A minibinder against a MarR family winged helix-turn-helix regulator

The surface covered by the binder consisted of two short helical stretches, the loops beside them, and a loop rich in histidine and arginine that led into a strand. It belonged to a MarR family winged helix-turn-helix transcriptional regulator from Pseudomonadota. All structures and binding outcomes described here were predicted by computation, not measured.

Target sequence: MSKHDPDPARGTPSPDGLPPTPPHSDRPTLNLTAPNRPAAIRTEPDPPSPASRPSPTTAALPGAGEGARGAAGHLGYLLRQAAHVFRQRIDQALGAIGLTAPQFSVLTMLAAYPGHSNADLARLALLTPQTMSVIVANLAAAGLIVARPHPVHGRIRRLALTEAGRSALAAAKTRVYALETALLGGLPETDEAVIRRWLAGVAAGAGSGAGETSDPD

Starting binder, 70 residues: GLSAAERARLRREANEQQWALMDEFDRLYRRFEAVPDPGSPEGRRLHRQIDEVIDRLEAVPRDEDLPPER

Modelled complex:
């Protein structure tokens, strides 16, 4: 039986209790909190129309993959559309098991980074502190996590997954990895690598003030 | 009540304050865990500082604590 996207070799965090170096920064950061995927990323665009003018009074608004929403559209708008669609797809897939995408992100971060602070986890999950608090309360009420008091300072709370939380996370991972496999859509590994590098670079802010002037022709 | 812009400003200020206090908590917590004897003078000092940061975190206004929109 062949599997084409297993995760048996997913790296674990560093075992020495220090914050892990990001050994998989090119992969997990986008997989868990990424926005919704657009359906038509790789379609070949039609030739530009000579009547392609801004705001024709009678023109229908573009659908996904059309005009400004297609590959000829502005890059920032394309990124926002892709993020929105991916979030919708993840929410639909996780909804069948009673989870939201932010809940899945928090469960994943707790499993991958035990002992890290809620601030670190909220930043990794792209959440505000208030939103993080709400999600933690909801996960605890659902029995998926517990907050244990620190043995020496009772007001410090340490979050841990319950057995039910680990089971829910495993089921959620199966659904999310299937969506990510579909997102890749059979792209060659070289194209995937370019996309991953670009997205990671944008997320790290590598383009700020350091535009690349040596464009290849 | 508050205008939408005033509510947004207060939410942003509360979030910024929460981030700063959470970072201070993390710094104090790391030092507290590194103390060999929590009952030592340093351990007791850090214990009190963590209590104070928790008190300040609990005092940051939540969205429901803001006046309603007008």

The binder's first helix laid Gln18, Trp19 and Met22 around target Pro129, while its Asp23 paired with target Arg123. Farther along, binder Phe25, Tyr29, Phe32, His47 and Ile50 met the target loop bearing His150, Val152, His153 and Ile156. Asp51, Asp55 and Glu58, on the binder's second helix, formed salt bridges with target Arg155. Each variant was made from the working design, meaning the best one so far.

The predicted outcome of Tyr29Asn, Arg30Asn and Asp63Ala was a loss of binding. Binder Tyr29 had rested against target His150 and Ile156, whereas Arg30 had no steady partner and loop residue Asp63 only grazed target Gln130. No reliable pose emerged. Losing the ring may have mattered, as may placing two asparagines, which are poor helix formers, side by side.

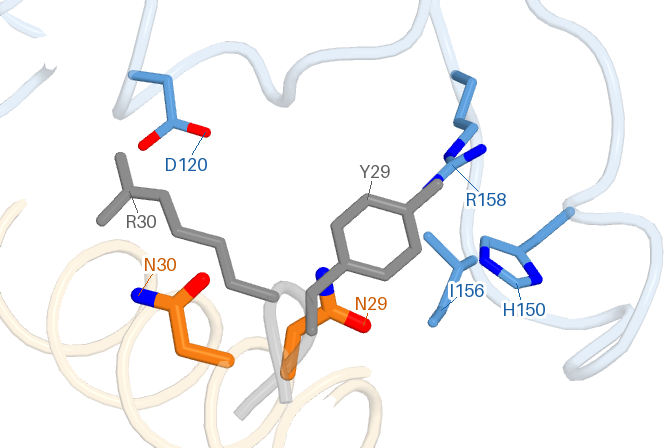
Tyr29Asn and Arg30Asn near target His150, Ile156 and Arg158, with old side chains in gray, new ones in orange and target residues in blue. Here and below, any dashes link polar atoms that lie close in one sampled model; a bond that most other predictions lack is treated as absent in the text.

Gln18Ala, Asp26Glu and Pro36Glu appeared to impair modelled binding. Alanine shortened a side chain that had touched target Pro129, and glutamate at binder position 26 preserved a negative charge that had lain near target Asp120. Pro36, in a binder loop, had made no lasting contact. The variant's placement was uncertain, and no single change could be blamed.

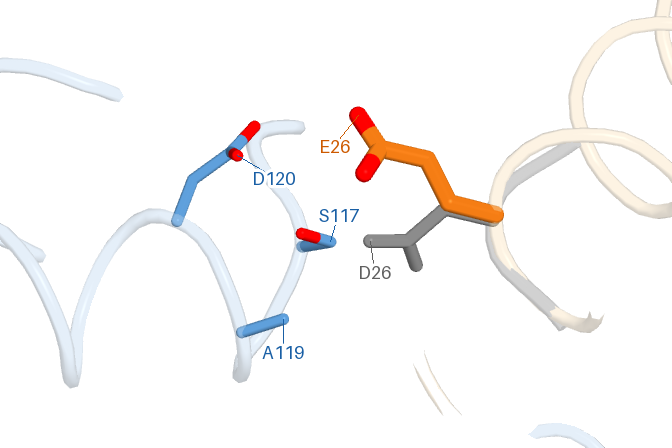
Asp26Glu, laid onto the earlier pose, beside target Ser117, Ala119 and Asp120.

The variant with His47Tyr and Ile50Val was expected to bind about as well as the working design, and was not kept. On the second helix, tyrosine preserved the packing and backbone hydrogen bond with target His153, and valine still reached target His153 and Ile156. Binder Phe32 gained packing with target Ile156, and binder Asp51 with target Arg155, to no evident benefit.

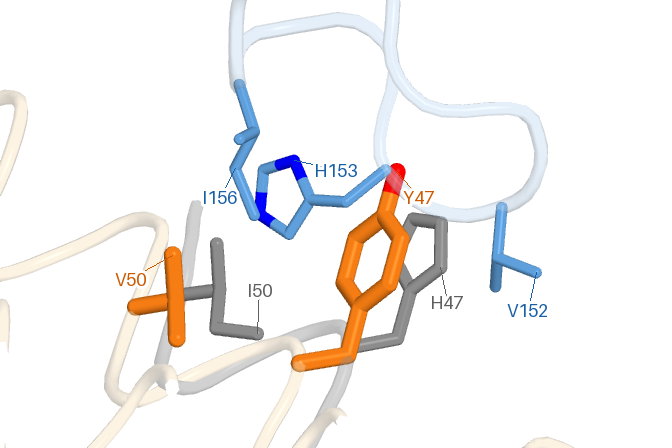
His47Tyr and Ile50Val with target Val152, His153 and Ile156.

Computation placed Gln18Ser with Glu33Arg below the working design. Binder Gln18 had leaned on target Pro129, and binder Glu33 had brushed target His150. The new complex could not be modelled with confidence. Both variants that shortened Gln18 had now lost ground, suggesting a use for its reach, although neither changed it alone.

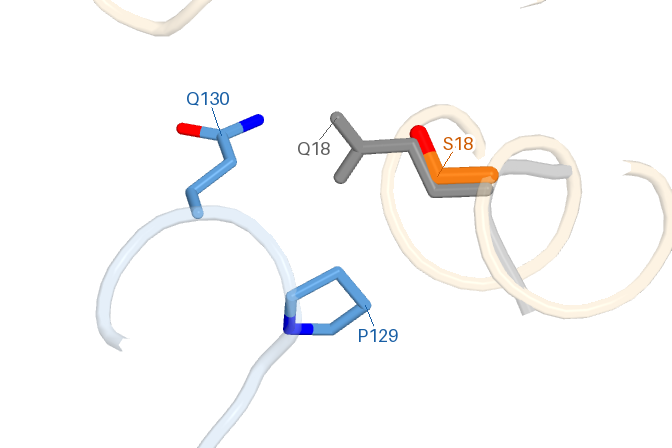
Gln18Ser, laid onto the earlier pose, near target Pro129 and Gln130.

For Glu24Asp, His47Glu and Asp63Tyr, the computed outcome was weaker binding. Of the three binder residues, only His47 had been closely engaged, through packing and a backbone hydrogen bond with target His153. Glutamate lacks the flat ring shared by histidine and tyrosine, a plausible cause, but there was no dependable pose to examine.

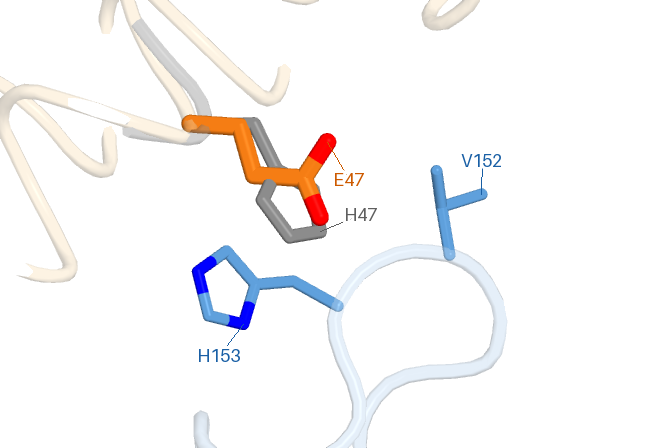
His47Glu, laid onto the earlier pose, beside target Val152 and His153.

Phe32Ile with Ile50Tyr appeared to weaken predicted binding. Binder Phe32 had covered target Val152 and His153, and binder Ile50 had met target His153 and Ile156. The variant found no convincing position. Removing a ring from one helix while adding one to the other may have spoiled their fit around this loop.

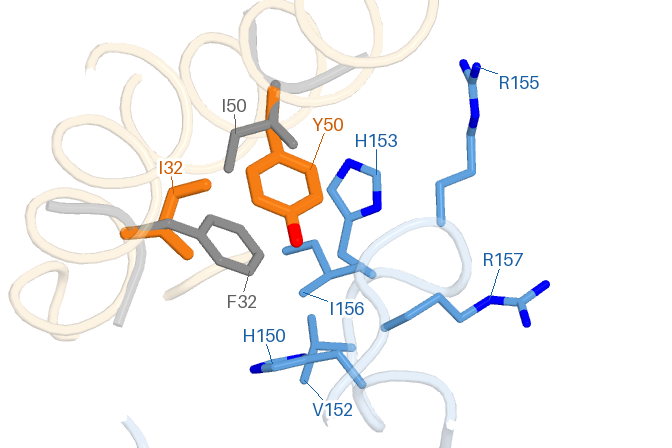
Phe32Ile and Ile50Tyr, laid onto the earlier pose, around target Val152, His153 and Ile156.

His47Tyr alone was expected to bind much as the working design did, and was set aside. The pose shifted and binder Asp51 gained packing against target Arg155, but the tyrosine held target His153 as histidine had. Either ring apparently served.

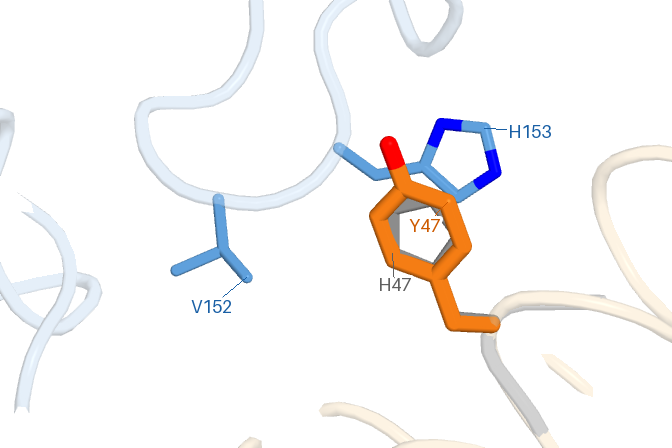
His47Tyr near target Val152 and His153, with the old binder laid onto the new pose.

The prediction put Phe25Met with Tyr29Gln about level with the working design, which stayed unchanged. Both new side chains on the first helix still touched target Ile156. Position 29 lost target His150, while binder Glu33 gained a salt bridge with target Arg158. These effects may have offset each other, and neither ring seemed indispensable.

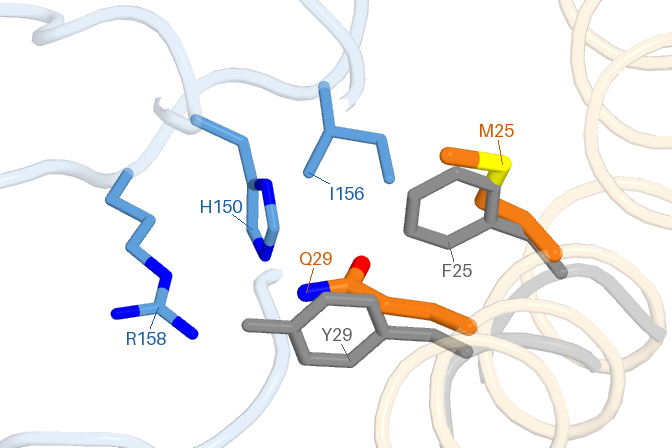
Tyr29Gln and Phe25Met with target His150, Ile156 and Arg158.

The outcome of Asn15His was a predicted loss of binding. The asparagine, on the first helix, had only skimmed target Thr128 and Gln130, yet replacing it left the binder without a trustworthy pose. A larger, rigid polar ring may have fitted this edge poorly, though such faint contacts explained little.

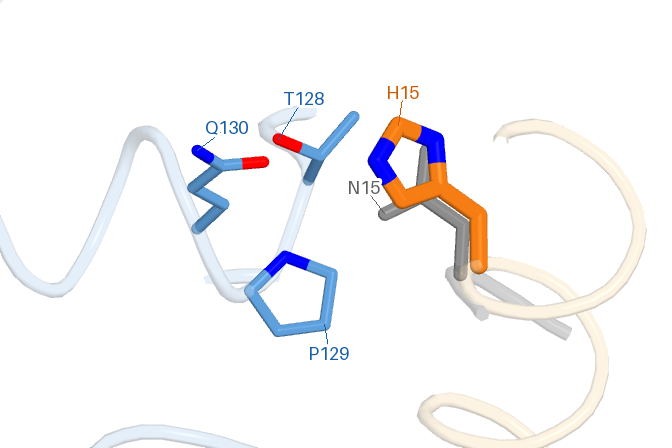
Asn15His beside target Thr128, Pro129 and Gln130.

Trp19Phe, His47Tyr and Ile50Val appeared to improve modelled binding, and all three entered the working design. Phenylalanine kept the tryptophan's contacts with target Ala122, Arg123 and Pro129 and added Ala119, while binder Asn15 settled against target Thr128. The other two changes reproduced their earlier contacts. Since that pair had been neutral, the gain in this setting pointed to Trp19Phe, whose smaller ring probably sat better among the alanines and proline.

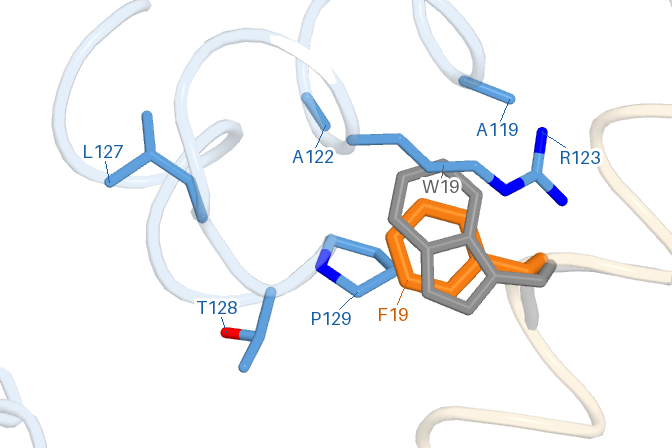
Trp19Phe among target Ala119, Ala122, Arg123 and Pro129, with the old binder laid onto the new pose.

The variant carrying Phe25Tyr, Val50Lys and Ile54Trp was expected to bind far less avidly than the working design. Binder Phe25 had contacted target Pro28, Leu30 and Ile156, binder Val50 target His153 and Ile156, and binder Ile54 target Arg155. No firm pose remained. An added hydroxyl, a charge in a packed site or the bulk of tryptophan could each have disturbed the fit.

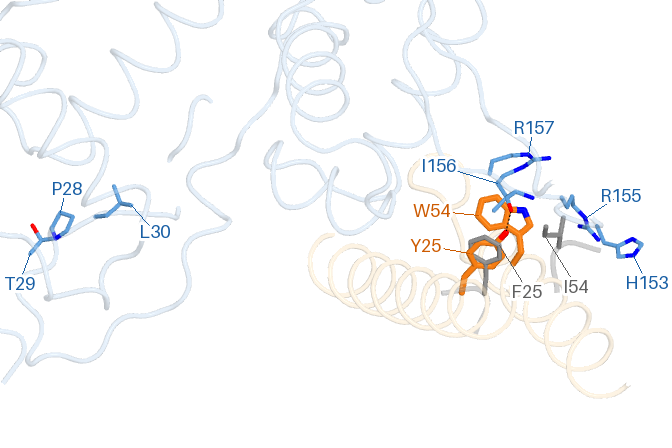
Phe25Tyr and Ile54Trp near target Pro28, Leu30, Arg155 and Ile156.

Computation ranked Asn15Val with Phe25His above the working design, and both were carried forward. Valine lay against target Thr128, whose methyl group suits a small nonpolar neighbour. Histidine kept target Ile156 but gave up Pro28 and Leu30. As the pose shifted, binder Phe32 exchanged target Ile156 for His150, and binder Glu64 gained a hydrogen bond to target Gln130. The credit could not be divided between the changes.

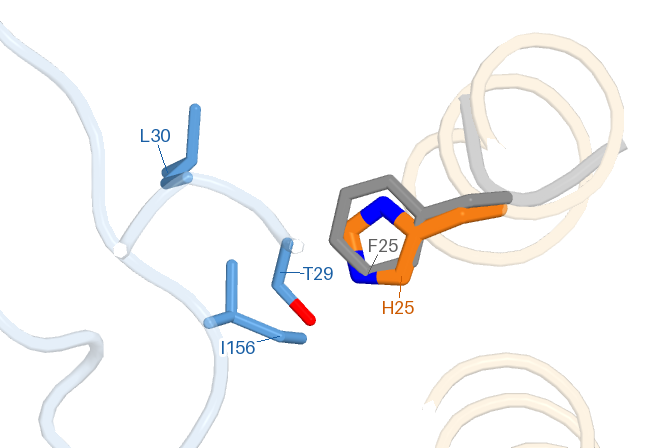
Phe25His near target Thr29, Leu30 and Ile156, with the old binder laid onto the new pose.

The computed result of Met22Gly with Asp55Val was a large loss of binding. Binder Met22 had spanned target Asn118, Ala119 and Pro129, and binder Asp55 had paired with target Arg155. Glycine offers no side chain and loosens helices, and valine cannot form a salt bridge. Either could explain why the binder was no longer reliably placed.

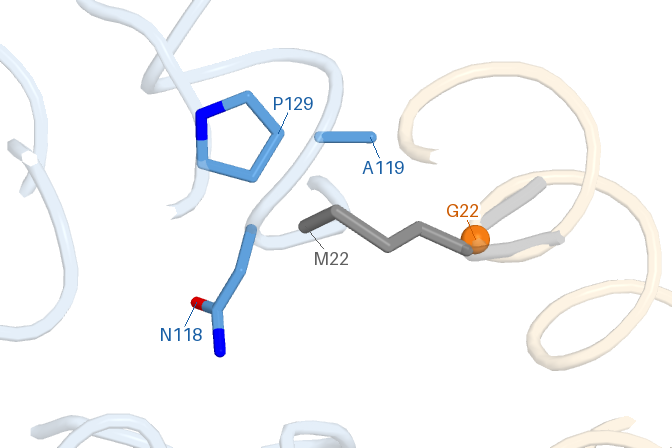
Met22Gly, laid onto the earlier pose, by target Asn118, Ala119 and Pro129.

Asp51His appeared to impair predicted binding. The aspartate had both packed against target Arg155 and formed a salt bridge with it. In a different pose, histidine made only glancing contact with target Val152, His153 and Arg155. This single change gave the clearest evidence that the arginine favored an acidic partner on the second helix.

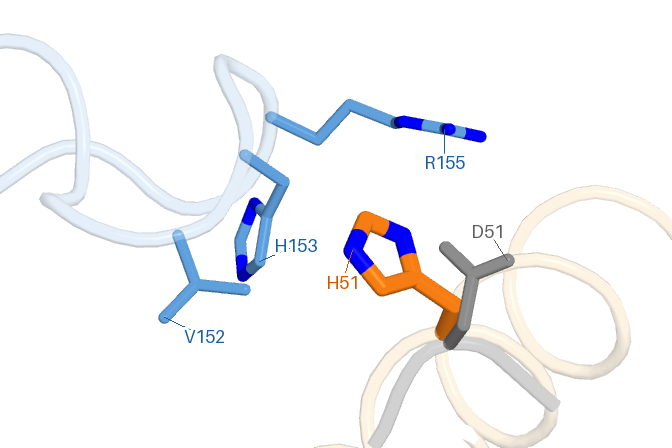
Asp51His near target Val152, His153 and Arg155, with the old binder laid onto the new pose.

The Phe19Thr variant was expected to bind much less avidly than the working design. The ring had covered target Ala119, Ala122, Arg123 and Pro129, and without it no credible pose was found. Threonine, short, polar and ill suited to helices, presumably could not fill that space. Although phenylalanine had bettered tryptophan, smaller was not always better here.

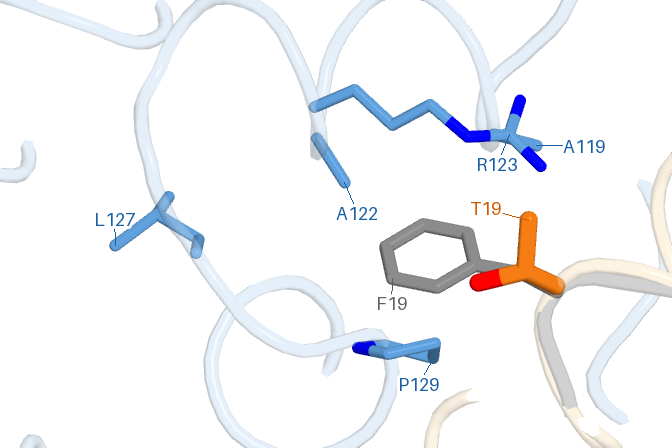
Phe19Thr, laid onto the earlier pose, among target Ala119, Ala122, Arg123 and Pro129.

The prediction placed Asp55Gly with Arg62Asn far below the working design. Binder Asp55 had formed a salt bridge with target Arg155, while loop residue Arg62 had rested on target Gln130, near the like charge of target Arg37. Any relief of that repulsion was evidently outweighed, and the pose became uncertain. Both variants lacking Asp55 had fallen steeply, though each also put a glycine into a helix.

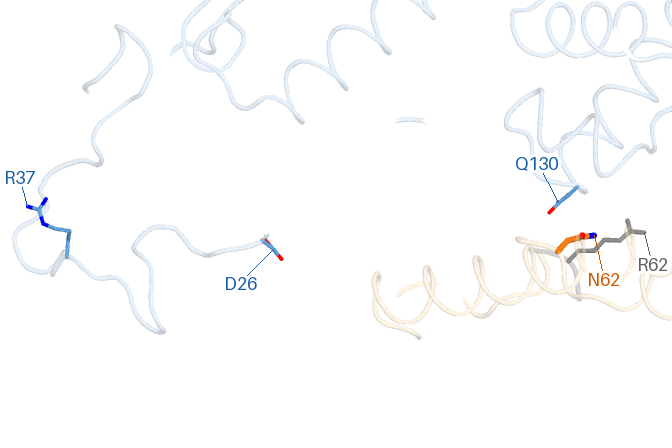
Arg62Asn with the target's Asp26, Arg37 and Gln130.

The modelled outcome of Asp26Leu with Tyr29Phe was a large loss of binding. Binder Asp26 had touched target Ser117, and binder Tyr29 target His150, Ile156 and Arg158. Both changes stripped polar groups from a partly polar patch, which may have been the cost, but no pose was secure enough to tell.

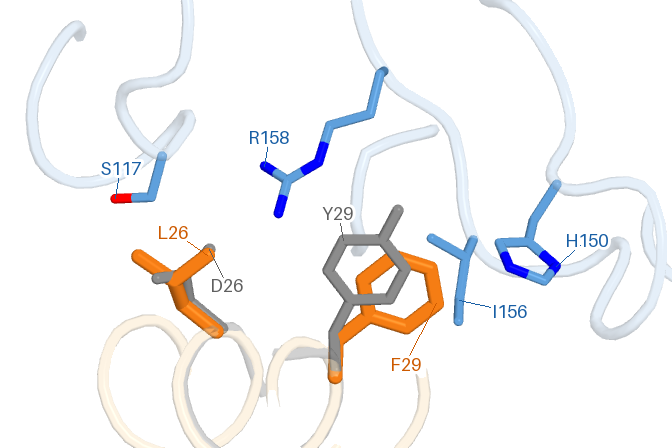
Tyr29Phe and Asp26Leu, laid onto the earlier pose, near target Ser117, His150, Ile156 and Arg158.

Tyr29Ala appeared to improve predicted binding and was kept. Alanine retained only the contact with target Ile156, but the pose shifted and binder Phe32 regained that residue too. Binder Glu33 traded its hydrogen bond to target His150 for packing and formed a salt bridge with target Arg158. Removing the ring probably let these neighbours settle closer. Size was unlikely to be the whole story, since glutamine here had accompanied the same bridge without a gain, and asparagine a loss, each alongside other changes. Alanine's preference for helices may also have helped.

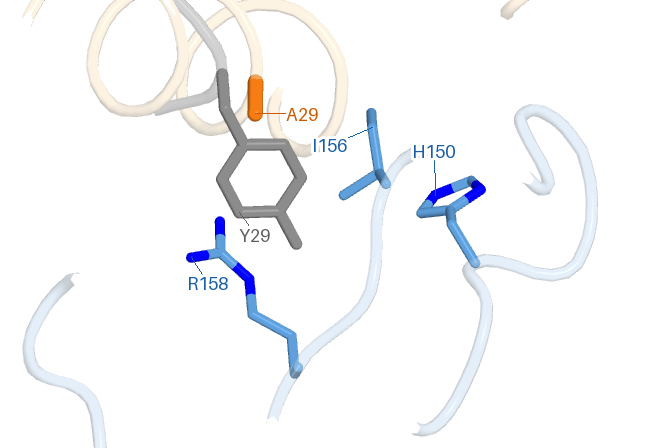
Tyr29Ala beside target His150, Ile156 and Arg158.

This variant was the best overall, combining Asn15Val, Trp19Phe, Phe25His, Tyr29Ala, His47Tyr and Ile50Val. Its predicted binding was far better than that of the starting design, and its interface was modelled with confidence.

Final binder: GLSAAERARLRREAVEQQFALMDEHDRLARRFEAVPDPGSPEGRRLYRQVDEVIDRLEAVPRDEDLPPER

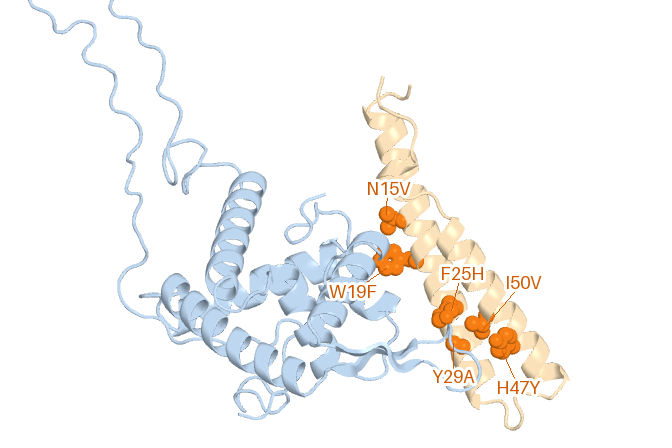
The whole final complex, with the target in pale blue, the binder in pale orange and side chains that differ from the start as orange spheres.

On the target's helical patch around Ala119 and Pro129, the predictions favored phenylalanine at binder position 19, flanked by Gln18 and Met22, with Asp23 facing target Arg123. Valine at binder position 15 and histidine at 25 were favored as a pair. Against the target loop from His150 to Ile156, the preferred binder had Phe32, either histidine or tyrosine at 47, a branched nonpolar residue at 50 and a small alanine at 29. Acids met the target's arginines, with binder Asp51, Asp55 and Glu58 around Arg155, and binder Asp26 and Glu33 at Arg158. Binder loop residues 62 to 64 held target Gln130.

The predictions most directly disfavored threonine at binder position 19 and histidine at 15 or 51. Less certainly, because the changes came in groups, they argued against glycine in the helices, removal of the acids at 26, 33 or 55, and bulky or charged replacements at 50 and 54. Overall, they favored closely fitted side chains on intact helices, bordered by negative charges within reach of the target's arginines.